# Substitutions in a helical minibinder against a GntR-family regulator

The target is a GntR-family transcriptional regulator from Eubacteriales, possibly a single domain of the full protein. The site spans its N-terminal segment, a nearby helix and the loop that follows that helix. A 70-residue minibinder faces this surface with its helices 1 and 3. All structures and effects on binding come from a model's assessment of predicted interfaces, not from measurement.

Target sequence: MIIIDKQSRVPVYEQIKNQIITFIRIGVYPAHSKLPSIRAISAETATNVNTVKKAFAELELSGVIYTVPGTGSFVSENALQSSSVTAKALRELREALAVARSVGVTESEVIELAGSVYKEDI

Starting binder: SFIRLYNELMRLAEELYEAGDDRARRRAVIRAALELIQRMFEEAERSGDPQAEKKRKFLRQMQEYFNAAQ

Here is the predicted structure of the unmutated complex.
Amino acid sequence: MIIIDKQSRVPVYEQIKNQIITFIRIGVYPAHSKLPSIRAISAETATNVNTVKKAFAELELSGVIYTVPGTGSFVSENALQSSSVTAKALRELREALAVARSVGVTESEVIELAGSVYKEDI
Amino acid sequence: SFIRLYNELMRLAEELYEAGDDRARRRAVIRAALELIQRMFEEAERSGDPQAEKKRKFLRQMQEYFNAAQ
């Protein structure tokens, strides 16, 4: 059950995100379970559909949920292990840097490599 | 109002999740949450809210969560 506090300073899309994350954490939404539809949440909360879409898009970007076209949105297997795509990527980067350091890669070599990666036109 | 109690309950759920294996903190949070849920049941009964049954179903689910976490 999602309830929006319209008097809060927290944006509505952020309230929706946070409540879905909390329900995943406490097992109300188990892994691979289907979330309520965007339309159902919009109707239940009297919230603009685009606001609910924004919340779902951000949850999908962070890896918390995934979407099956024509079917709906579902809780990711790893939803609780990564609250952000950025946080996960940074953890993996830290691990790779530790390995590189252990085999003698220097800090300046890492910086040069990072510069070249960010300059790639993909 | 029900929304204020709802927001506090969600905050306590977050606090329990973040407490990890801190037994004293976990016990305090669970006690506060179960007391709050009882107040929320009473508020749902008094409101005449057409969503009262949906609220009670939600509160039973939250009660089960906090009881299992003890």

Each variant is made from the running best, initially the starting binder, and compared with it. Substitutions always refer to the binder.

## Helix 1 and the ends of helix 3

The first variant is I3->V + N7->Q + E14->Y. Binder I3 rests against target I3 and D5, and binder N7 hydrogen-bonds to that same aspartate. Binder E14 forms a hydrogen bond with target T22 and a salt bridge with target R25. The variant is predicted to bind worse and is set aside. The model cannot place it reliably on the target. Disturbed polar pairings may be responsible, but the three substitutions cannot be judged separately.

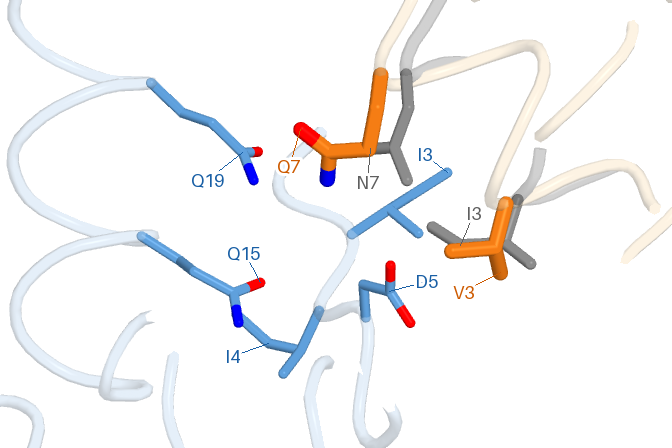
I3->V and N7->Q near target I3, I4, D5, Q15 and Q19, with old side chains in gray, new ones in orange and target residues in blue. Throughout, dashed lines are the polar contacts of just the one model drawn; the text follows the consensus of the predictions, so the two can differ.

Y65->H changes a tyrosine late in helix 3 that lies against target I26. The modelled interaction gets stronger, and this variant becomes the running best. The histidine contacts target V28, while binder A13 gains a contact with target I26. The smaller ring may fit better beside the target loop, letting helix 1 settle closer.

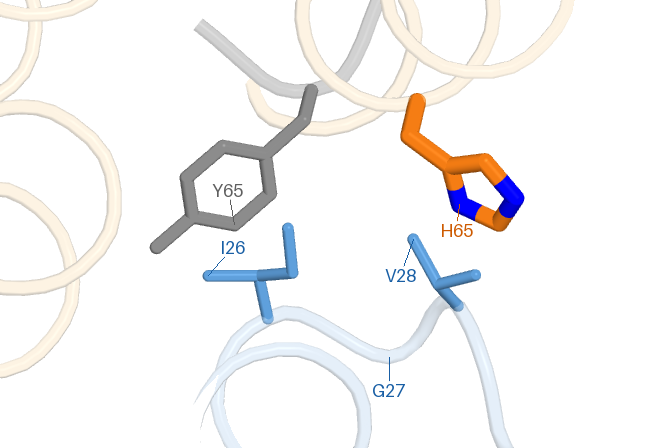
Y65->H beside target I26, G27 and V28.

Next comes Y6->F + A13->P + K54->F. Binder Y6 hydrogen-bonds to the backbone of target M1 and the side chain of target Q19, and also touches target I3. Binder A13 meets target I26. Binder K54, salt-bridged to target E44 at the start, now only grazes target M1 and E44. By the model, this variant is far less likely to bind, and it is dropped. No dependable binding arrangement emerges. Phenylalanine lacks tyrosine's hydrogen-bonding hydroxyl and proline tends to break helices, so either could contribute, as could the change at position 54.

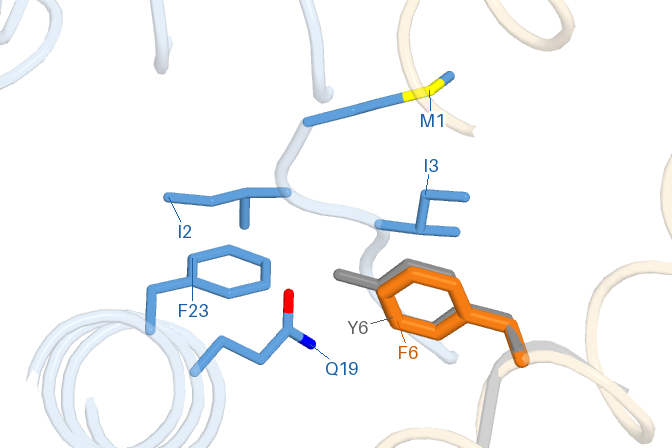
Y6->F, with the variant laid onto the earlier design's pose, near target M1, I2, I3, Q19 and F23.

## The surface around target F23

M10->F replaces a flexible helix 1 side chain that leans on target F23. The substitution is predicted to be deleterious and is not adopted. Yet the phenylalanine reaches target Q19 and T22 as well as F23, so the contacts do not explain the result. A rigid ring may be hard to accommodate among the present neighbouring side chains.

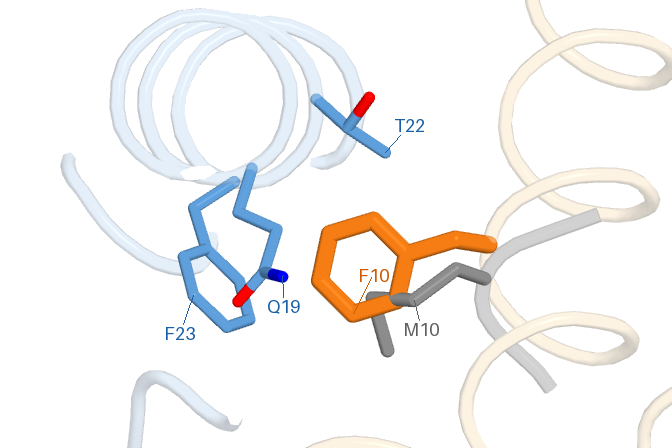
M10->F beside target Q19, T22 and F23.

Binder F58, on helix 3, sits against target M1 and F23. With F58->W, the design is expected to be a much weaker binder, and the running best stands. Its position on the target becomes uncertain. Tryptophan keeps the aromatic character but is larger, which suggests that the extra bulk fits poorly in this version of the interface.

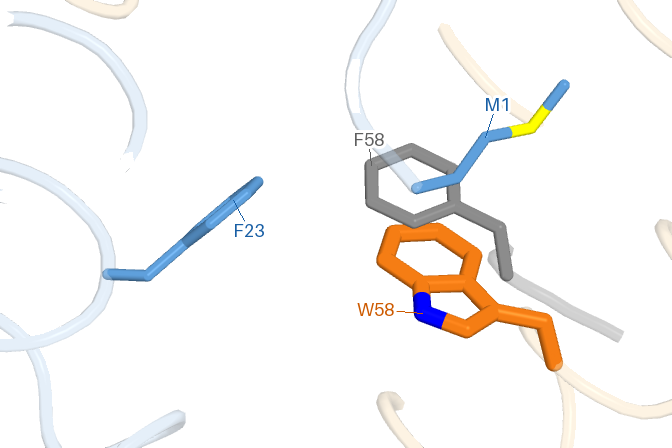
F58->W, with the variant laid onto the earlier design's pose, near target M1 and F23.

F58->N puts a small polar side chain in place of the same ring, again facing target M1 and F23. This variant is also predicted to bind far worse and is discarded. The model finds no convincing placement for it. Asparagine is probably too short and too polar to cover the target's methionine and phenylalanine.

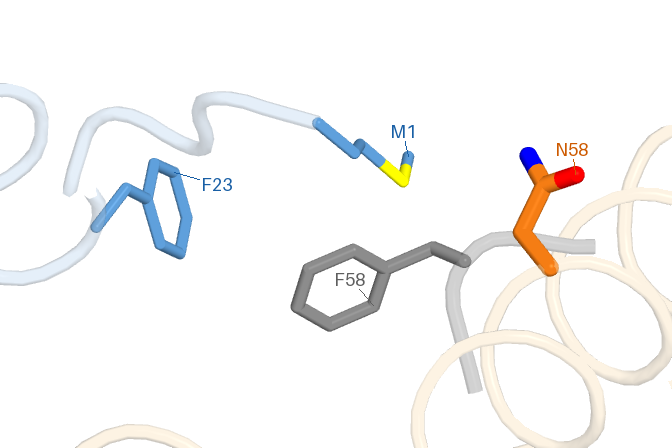
F58->N, with the variant laid onto the earlier design's pose, near target M1 and F23.

A13->K + E14->T + F58->W alters the binder's contacts with target I26, with target T22 and R25, and with target M1 and F23, respectively. The modelled interaction gets much weaker, so none of these is carried forward. Again the complex has no well-defined arrangement. The tryptophan alone already causes a large predicted loss in this background, so little can be learned about the other two substitutions.

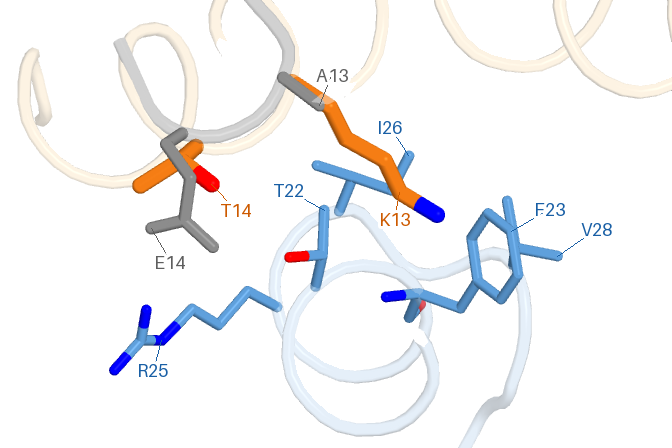
E14->T and A13->K, with the variant laid onto the earlier design's pose, near target T22, F23, R25, I26 and V28.

## Target R25 and the N-terminal segment

E14->K reverses the charge of the binder residue that pairs with target R25 and hydrogen-bonds to target T22. The substitution is predicted to be strongly deleterious and is left behind. The lysine lies close to the target arginine, and trading an attraction for a repulsion between positive charges is the likely cause.

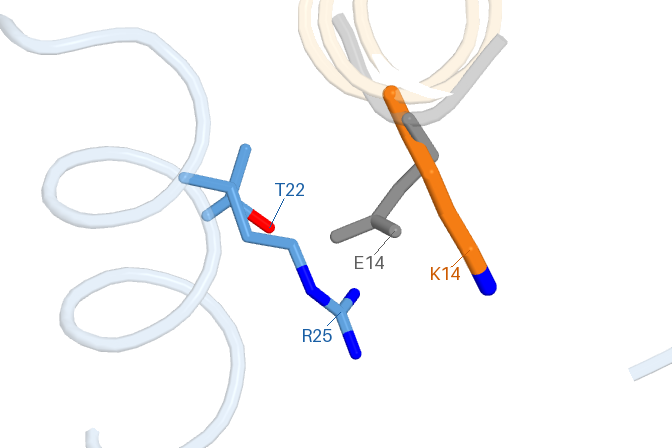
E14->K beside target T22 and R25.

In F2->A + I3->L + K54->S, two of the substitutions fall at the start of helix 1, where binder F2 and I3 both cover target I3 and the isoleucine also touches target D5. Binder K54 makes only glancing contact with target M1 and E44. The variant is much less likely to bind, by the model, and the running best is unchanged. It has no reliable docked position. Reduced hydrophobic cover of target I3 is a plausible cause, although no substitution here is tested alone.

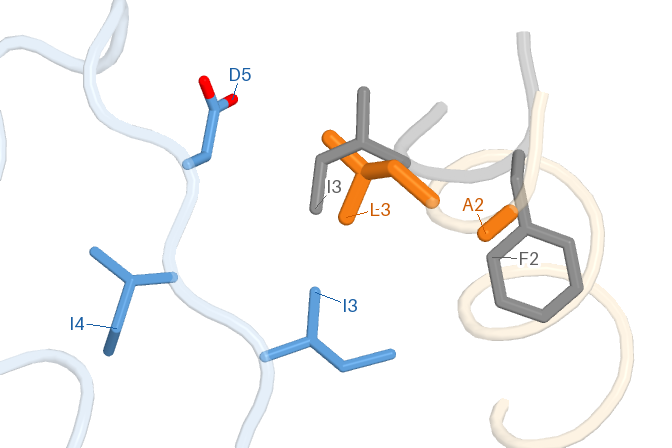
I3->L and F2->A near target I3, I4 and D5.

Y6->S removes the ring that rests on target I3 and Q19 and hydrogen-bonds to both Q19 and the target M1 backbone. The result is expected to be a far weaker binder and is not kept. The model no longer settles on a bound arrangement. Serine retains a hydroxyl, but probably can neither reach the target backbone nor fill the space left by the ring.

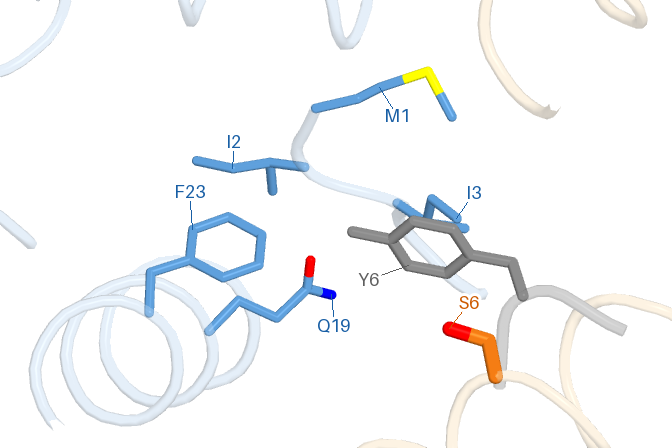
Y6->S near target M1, I2, I3, Q19 and F23.

Y6->H exchanges the same tyrosine, with its contacts to target M1, I3 and Q19, for a smaller polar ring. This variant is predicted to bind better and takes over as the running best. The histidine keeps the hydrogen bond to the target M1 backbone and the contact with target I3, but gives up target Q19. Binder M10 now reaches Q19, and binder H65 gains target G27. The position therefore seems to favor a ring that can hydrogen-bond to the backbone, while the bond to Q19 appears dispensable.

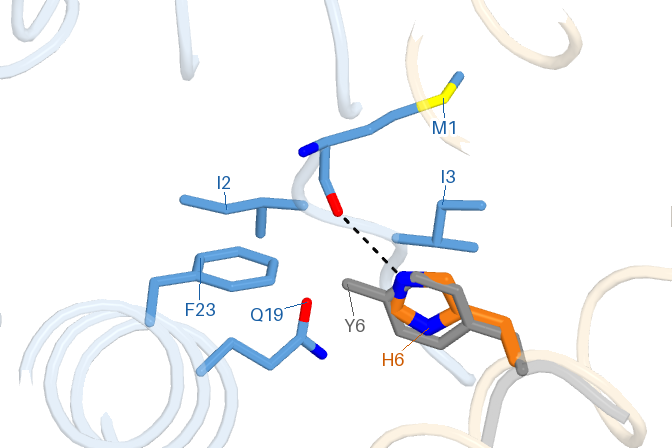
Y6->H near target M1, I2, I3, Q19 and F23.

## The central patch and its margins

R56->L changes a helix 3 residue that has no lasting contact with the target. The substitution is predicted to be about neutral, and the running best keeps its arginine. The leucine does not engage the target either, which probably accounts for the lack of effect.

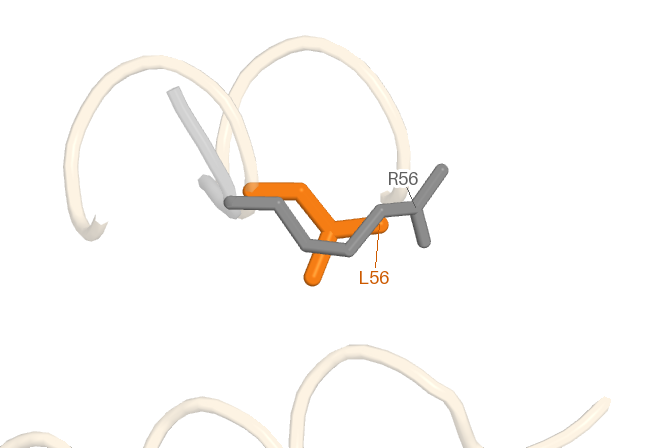
R56->L, with no target residue close enough to be drawn.

M10->Q + A13->I + H65->L spans both interface helices. Binder M10 touches target Q19 and F23, and binder A13 touches target I26. Binder H65 by now hydrogen-bonds to the backbone of target I26 and lies along target I26, G27 and V28. The modelled interaction gets weaker, and the variant is passed over.

The glutamine meets target Q19 and T22 but not F23, the isoleucine meets T22 and I26, and the leucine keeps only a nonpolar contact with I26. Elsewhere, binder Q61 gains target V28 and binder F66 gains target I26, while binder E14 loses its packing against target T22. The lost backbone hydrogen bond and reduced cover of target F23 may together outweigh the gains.

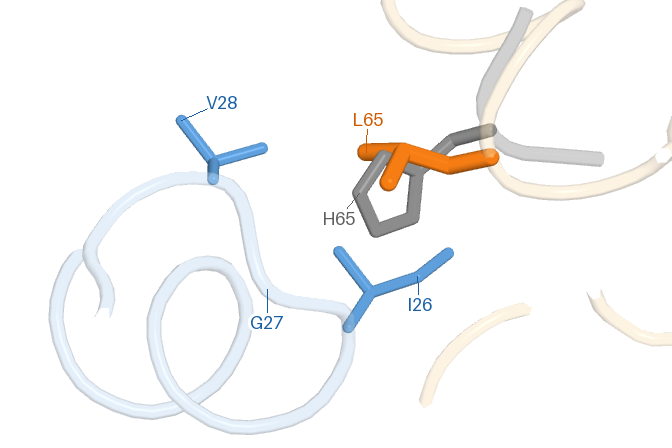
H65->L beside target I26, G27 and V28.

The next variant is L9->F + M10->F + F58->W. Binder L9 has no consistent target contact, binder M10 lies on target Q19 and F23, and binder F58 lies on target M1 and F23. By the model, the combination is more likely to bind, and it becomes the running best.

Binder F9 only brushes target F23, binder F10 covers target Q19, T22 and F23, and binder W58 holds target M1 and F23. Binder M62 gains target V28, and binder E14 no longer rests on target T22. M10->F and F58->W are each predicted to be deleterious alone, but those variants still carry binder Y6. The three aromatic side chains may fit only as a group, or the smaller H6 may leave them room. These variants do not distinguish the two explanations.

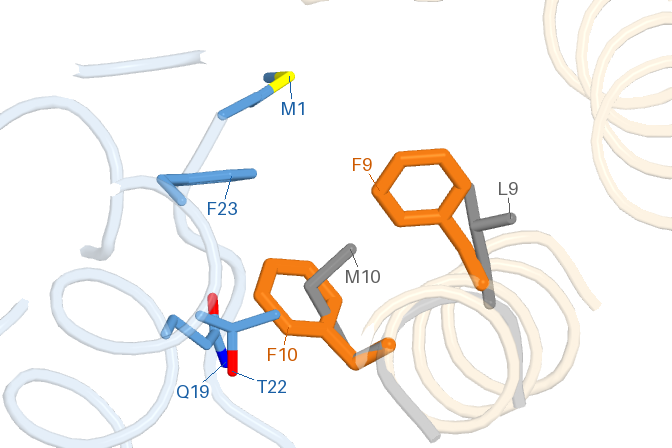
M10->F and L9->F near target M1, Q19, T22 and F23.

K54->F replaces a lysine that at this stage just skims target M1. The variant is expected to be a weaker binder, so the lysine stays. The phenylalanine lies against target M1 and E44. A nonpolar ring next to the glutamate may hinder its solvation, and it also removes a complementary positive charge.

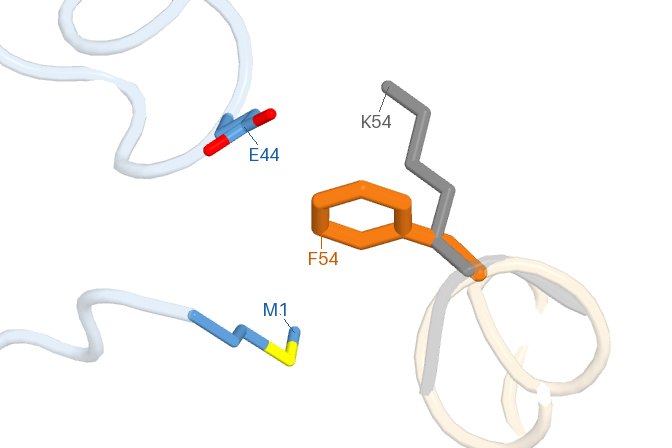
K54->F, with the old binder laid onto the new pose, near target M1 and E44.

A33->L + A69->L enlarges an alanine in helix 2 and another at the end of helix 3, neither of which has a persistent target contact. The pair is predicted to be beneficial and is carried forward. Binder L33 stays clear of the target, and binder L69 only grazes target I26, so direct contacts explain little. Better packing within the binder is possible, but neither leucine can be credited individually.

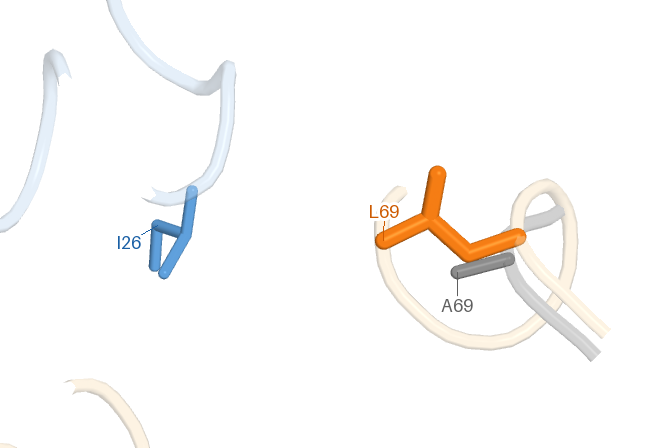
A69->L beside target I26.

## What the predictions favor at this site

The overall best design carries Y6->H + L9->F + M10->F + A33->L + F58->W + Y65->H + A69->L. It is predicted to bind far better than the starting binder, and the model is confident in its interface.

Final binder: SFIRLHNEFFRLAEELYEAGDDRARRRAVIRALLELIQRMFEEAERSGDPQAEKKRKWLRQMQEHFNALQ

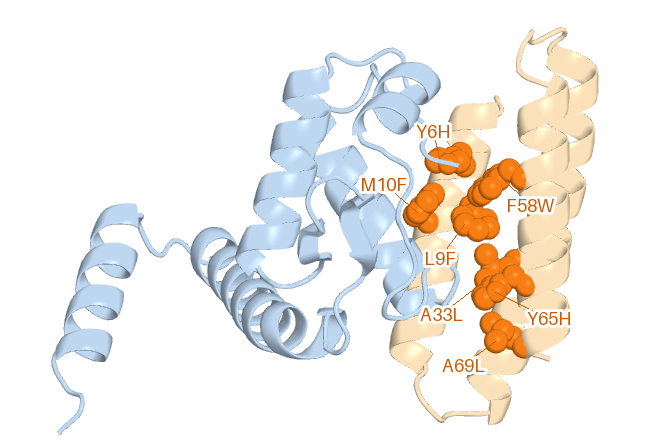
The whole final complex, with the target in pale blue, the binder in pale orange and side chains that differ from the start as orange spheres.

The predictions favor a hydrophobic centre over target M1 and F23, supplied by binder F10 and W58 with F9 alongside. These larger rings are favored as a set in the presence of binder H6, and should not be assumed to help individually. On either side, they favor histidines at binder positions 6 and 65, whose compact rings pack against the target while hydrogen-bonding to its backbone at M1 and I26, respectively.

Other contacts extend this surface, although their separate contributions are untested. Binder F2 and I3 cover target I3, and binder N7 hydrogen-bonds to target D5. Binder Y17 rests on target R25, and binder K55 on target M1. Binder A13 and F66 meet target I26, and binder M62 meets target V28.

The predictions disfavor serine at binder position 6, asparagine at 58 and phenylalanine at 54, near target E44. They also disfavor a positive charge at binder position 14, beside target R25, even though the retained glutamate is not among the final design's main contacts. Touching more of the target is not enough in itself: the favored side chains appear to suit both the local target chemistry and their neighbours in the binder.